Biochemist: The target is the lipoyl-binding domain of the lipoamide acyltransferase from the Bacillus subtilis branched-chain alpha-keto acid dehydrogenase complex.

Target sequence: IEQMTMPQLGESVTEGTISKWLVAPGDKVNKYDPIAEVMTDKVNAEVPSSFTGTITELVGEEGQTLQVGEMICKIE

Starting nanobody: QVQLVESGGGSVQAGGSLRLSCAASGVTLSNYDVGWFRQAPGKQREFVAAIDSSDGSLYYADSVKGRFTITRDNAKNTMYLQMDSLKPEDTAVYYCNAALLEGGSFGDIYWGQGTQVTVSS

Co-folded model of the target and the binder:
Amino acid sequence: IEQMTMPQLGESVTEGTISKWLVAPGDKVNKYDPIAEVMTDKVNAEVPSSFTGTITELVGEEGQTLQVGEMICKIE
Amino acid sequence: QVQLVESGGGSVQAGGSLRLSCAASGVTLSNYDVGWFRQAPGKQREFVAAIDSSDGSLYYADSVKGRFTITRDNAKNTMYLQMDSLKPEDTAVYYCNAALLEGGSFGDIYWGQGTQVTVSS
């Protein structure tokens, strides 16, 4: 089981809001496939997957704000 | 400040070629997974090509294998996408990306603003 975390999407950005999940638990993804859209006060950006595998859990709901470094999903 | 700047987009007829460039400042591209993504109107952004930071392995989406080539010039801190045998379905805004994707540290992700590629039949 691997974890992916809220990325830093700009200098001095400390948090991001999950604006949209592009995947669901059970979905198979390849490395680099976009998995979420994240909004900050500076930019909106897509987050690519760090791994090839199957999404097992999404942490955080659409509209929820998480700190940089907090877990946002699990993949195996 | 981190900045990724795409260039080289434009209009070309099917079968033609374009070369995209992505110049980076504020980061050293050799430390990151680097790549190109594209987004056609009304569609989600999709992966095109990447260079893995750890071993330099190259990855391509199936739709572009054999036609597109990603390279990186570390001395110029710039990466490139050579696009040959272009098809109308390659029409999209192309974005360069640098991402720190390993799971043991905070991930940094940077995107460029995009460059338009239009392929007419």

How does this binder sit?

Structural biologist: All structures and outcomes here are computed, not measured. Numbering is sequential along each chain. The binder's Phe37, Phe47, Ala50, Tyr59 and Leu101 surround target Tyr32, while its Asp33 and Asp52 form salt bridges with target Lys31. CDR3 follows the target's Pro7 to Leu9 loop, and framework Arg45 and Trp111 meet target Glu46.

Biochemist: With that as our template, what does D52L do?

Structural biologist: Predicted affinity decreases sharply, and no reliable pose emerges. Leucine cannot replace this CDR2 salt bridge to target Lys31, which probably helps anchor the binder.

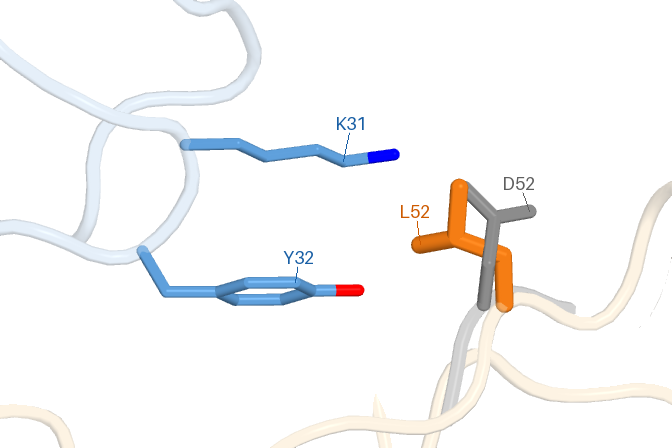
D52L beside target Lys31 and Tyr32, with the old side chain gray, the new one orange and target residues blue. Dashes in these pictures mark polar contacts in a single prediction; the discussion ignores those that don't recur across predictions.

Biochemist: And Y59A, also in CDR2?

Structural biologist: Predicted affinity is essentially unchanged, so the template stays. Alanine still touches target Tyr32, suggesting that the binder's ring is dispensable.

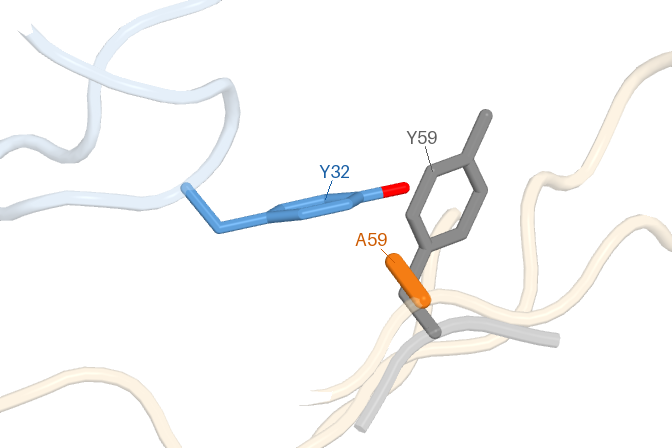
Y59A beside target Tyr32.

Biochemist: What about L101D in CDR3?

Structural biologist: Predicted affinity increases greatly, and this becomes the template. Leucine lies against target Tyr32 and Ser50, whereas aspartate pairs with Lys31, whose positive charge apparently welcomes another acid. Binder Gly104 and Ser105 also gain hydrogen bonds to target Ser50 and Thr5, respectively.

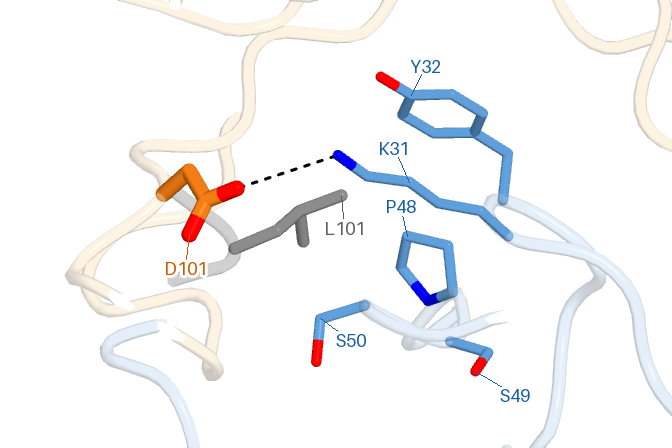
L101D with target Lys31, Tyr32 and Pro48 to Ser50.

Biochemist: How does S105T+G107T fare?

Structural biologist: It increases predicted affinity, and both changes carry forward. These CDR3 positions keep their hydrogen bonds to target Thr5 and Gln8. Binder Gln1 gains a backbone hydrogen bond to target Glu11, while binder Tyr110 leaves target Gly10. Branched threonines may steady the loop, but neither can be credited alone.

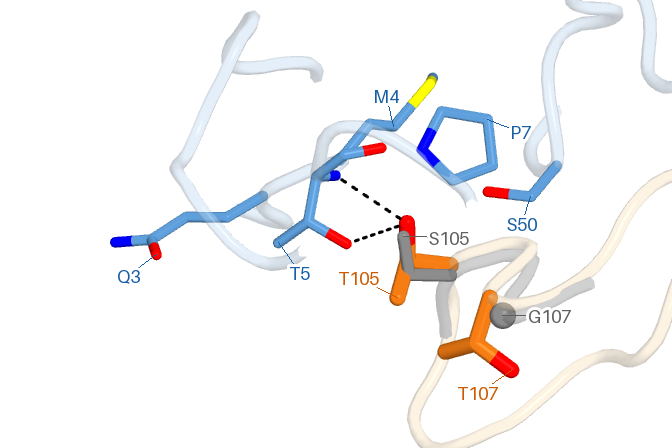
S105T+G107T with target Gln3 to Thr5, Pro7 and Ser50.

Biochemist: And Y59R+T105M?

Structural biologist: Here predicted affinity decreases. Arginine keeps the contact with target Tyr32, but methionine rests against target Thr5 without threonine's hydrogen bonds. Losing the hydroxyl is a plausible cause, though arginine's charge could contribute.

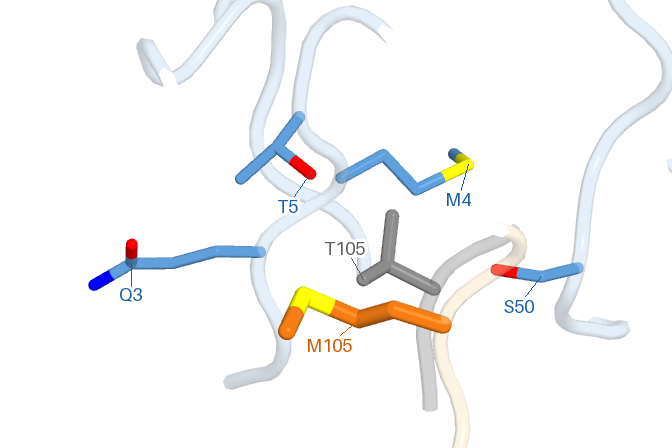
T105M with target Gln3 to Thr5 and Ser50.

Biochemist: What happens with D33Q+D101T?

Structural biologist: There is a large decrease in predicted affinity. Glutamine in CDR1 still hydrogen-bonds to target Tyr32, but both salt bridges from these positions to Lys31 disappear, as do the hydrogen bonds from binder Gly104 and Thr105. The missing negative charge probably matters, although each change's share is unclear.

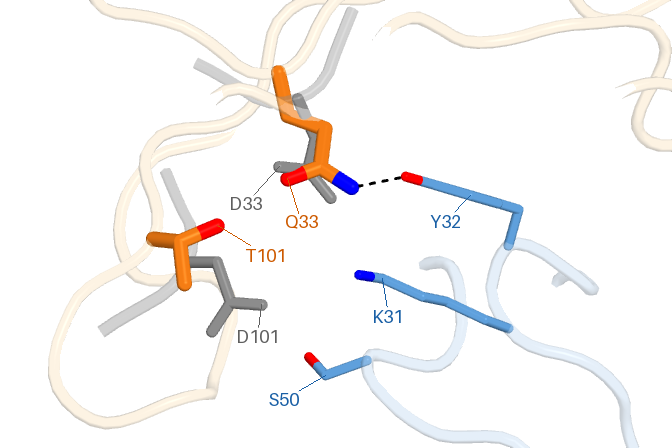
D33Q+D101T with target Lys31, Tyr32 and Ser50.

Biochemist: And N97R, at the base of CDR3?

Structural biologist: Predicted affinity decreases steeply. Asparagine only grazes target Pro48, and arginine adds little contact. The binder shifts, taking its Asp33 and Phe37 out of their packing with target Tyr32, perhaps because a long, charged side chain fits poorly here.

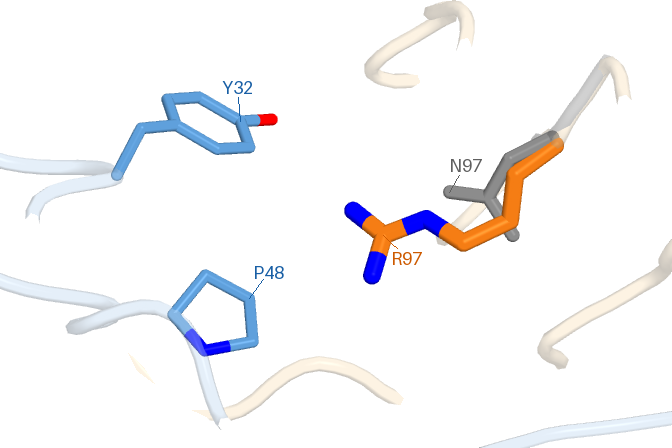
N97R near target Tyr32 and Pro48, with the old binder overlaid on the new pose.

Biochemist: What does L29F do in CDR1?

Structural biologist: Predicted affinity holds about level, and the change is not kept. Neither side chain consistently reaches the target. Binder Gln1 loses its bond to target Glu11 at no evident cost.

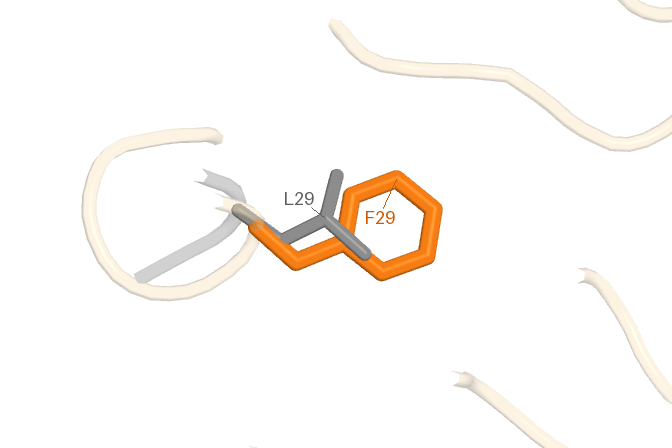
L29F, with no target residue close enough to draw.

Biochemist: How about D33V+I109Y?

Structural biologist: The pair greatly decreases predicted affinity. Valine gives up the salt bridge to target Lys31 and the hydrogen bond to Tyr32. In CDR3, isoleucine nestles among target Pro7, Leu9, Val47 and Pro48, whereas tyrosine reaches only Pro7 and Gln8 in a shifted pose. Lost charge, added bulk or both could be responsible.

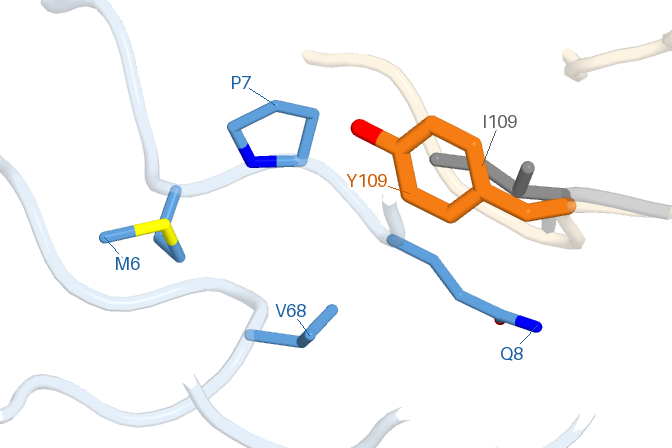
I109Y near target Met6 to Gln8 and Val68, with the old binder overlaid on the new pose.

Biochemist: And D108Q?

Structural biologist: Predicted affinity increases, making this the template. Either residue at this CDR3 position merely brushes target Pro7 and Gln8, so its own contacts don't explain the gain. Binder Tyr110 does return to target Gly10, which may help.

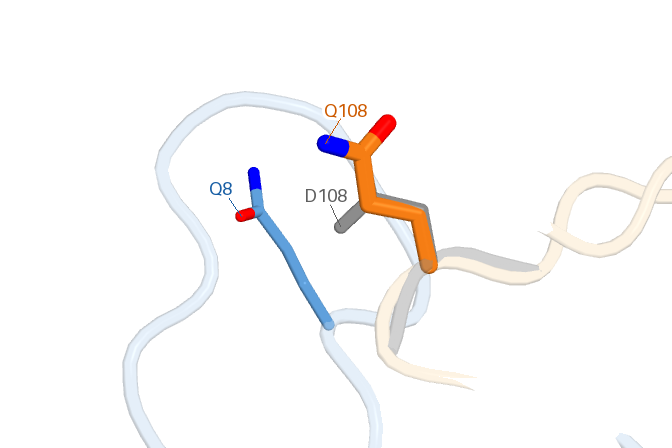
D108Q beside target Gln8.

Biochemist: What comes of D33I+T107I?

Structural biologist: A large decrease in predicted affinity follows. Binder position 107 keeps its backbone bond to target Gln8. Ile33 still touches target Tyr32 but loses the hydrogen bond to it and the salt bridge to Lys31, making it the likelier cause, though it isn't isolated.

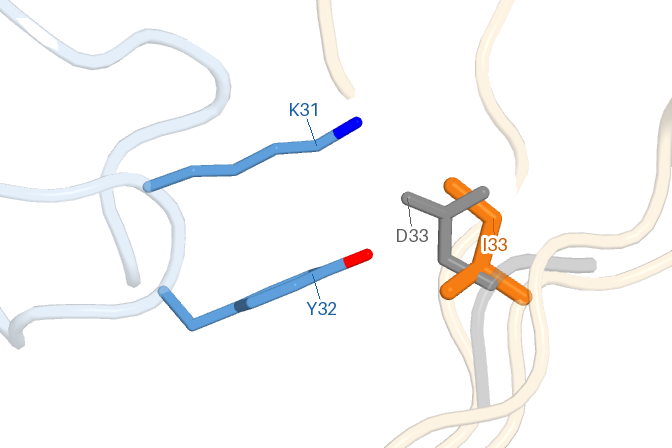
D33I beside target Lys31 and Tyr32.

Biochemist: And F106L in CDR3?

Structural biologist: Predicted affinity decreases markedly. Phenylalanine spans target Tyr32, Pro48, Ser49 and Ser50. Leucine loses Ser49, and neighboring binder Gly104 and Thr105 lose their hydrogen bonds, so the ring may brace the loop. Leucine does gain a backbone bond to target Ser50, and binder Asp101 regains its Lys31 salt bridge, absent in the current template, but these evidently don't compensate.

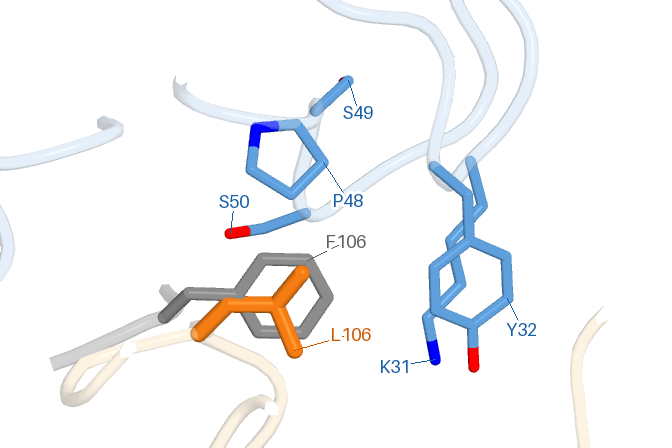
F106L with target Lys31, Tyr32 and Pro48 to Ser50.

Biochemist: What about the combination F106L+T107D?

Structural biologist: Against the template, predicted affinity again decreases sharply. Aspartate still hydrogen-bonds to the backbone of target Gln8, though no longer backbone to backbone. Binder Gly104 and Thr105 lose their bonds as before, so F106L could account for the result.

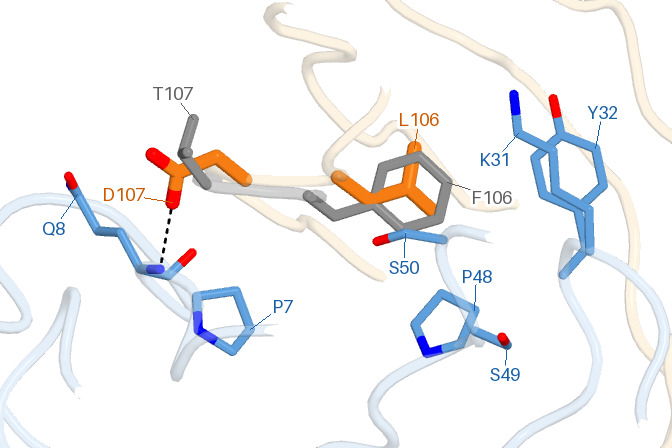
F106L+T107D with target Pro7, Gln8, Lys31, Tyr32 and Pro48 to Ser50.

Biochemist: And the variant I109F+Y110H?

Structural biologist: Its predicted affinity decreases greatly. Phenylalanine keeps most of isoleucine's contacts but misses target Val47, and histidine lets go of Gly10. Binder Phe37 also leaves target Tyr32 and Pro34. The ring at 109 may be too bulky, but the histidine could share the blame.

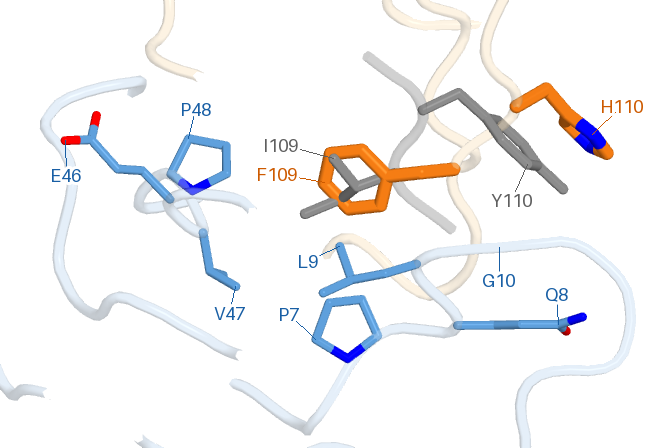
I109F+Y110H with target Pro7 to Gly10 and Glu46 to Pro48.

Biochemist: What does I109A do?

Structural biologist: It strongly decreases predicted affinity. Alanine holds only target Gln8, abandoning Pro7, Leu9, Val47 and Pro48, and the binder moves. Filling that hydrophobic patch appears to keep the wider interface aligned.

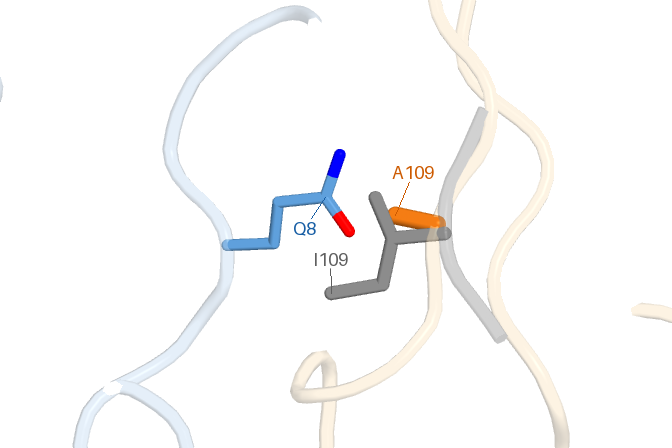
I109A near target Gln8, with the old binder overlaid on the new pose.

Biochemist: And F106P+Q108G?

Structural biologist: Predicted affinity decreases by a wide margin. Proline forfeits phenylalanine's packing and just skims target Thr5, while glycine makes no lasting contact. Binder Gly104 and Thr105 lose their hydrogen bonds too. This fits a bracing role for the ring, although both changes could also reshape the backbone.

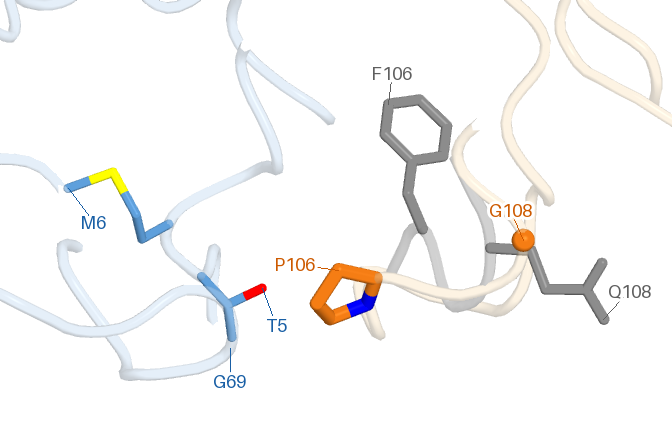
F106P+Q108G near target Thr5, Met6 and Gly69, with the old binder overlaid on the new pose.

Biochemist: Which design is best overall?

Structural biologist: The one carrying L101D+S105T+G107T+D108Q, with a confidently modelled interface and a large increase in predicted affinity over the start.

Final sequence: QVQLVESGGGSVQAGGSLRLSCAASGVTLSNYDVGWFRQAPGKQREFVAAIDSSDGSLYYADSVKGRFTITRDNAKNTMYLQMDSLKPEDTAVYYCNAALDEGGTFTQIYWGQGTQVTVSS

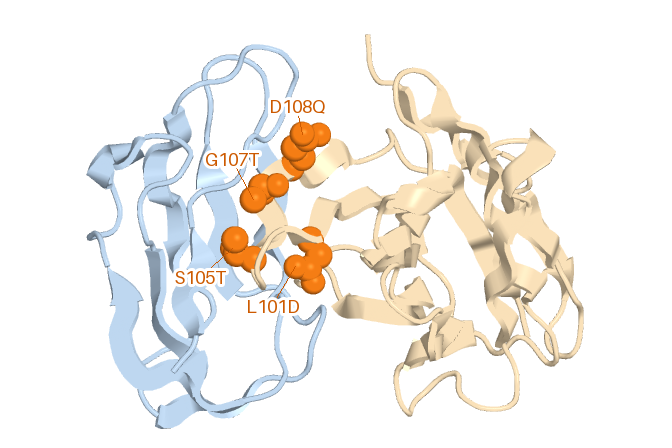
The final complex, with the target pale blue, the binder pale orange and side chains that differ from the start as orange spheres.

Biochemist: So what does this target want from a binder?

Structural biologist: The predictions favor acids at binder positions 33, 52 and 101 near target Lys31, although the Asp101 salt bridge comes and goes. They favor aromatic Phe106 across target Tyr32 and Pro48 to Ser50, and branched, aliphatic Ile109 in the patch around target Leu9 and Val47. The binder's framework Phe37, Phe47, Arg45 and Trp111 also contact the target, but no variant tests them.

Elsewhere in the binder, the predictions prefer threonines at 105 and 107 as a pair and neutral glutamine over aspartate at 108, while tolerating Phe29 and Ala59. They argue against removing the acids around target Lys31, giving up the ring at 106, putting alanine or probably an aromatic at 109, and placing arginine at 97.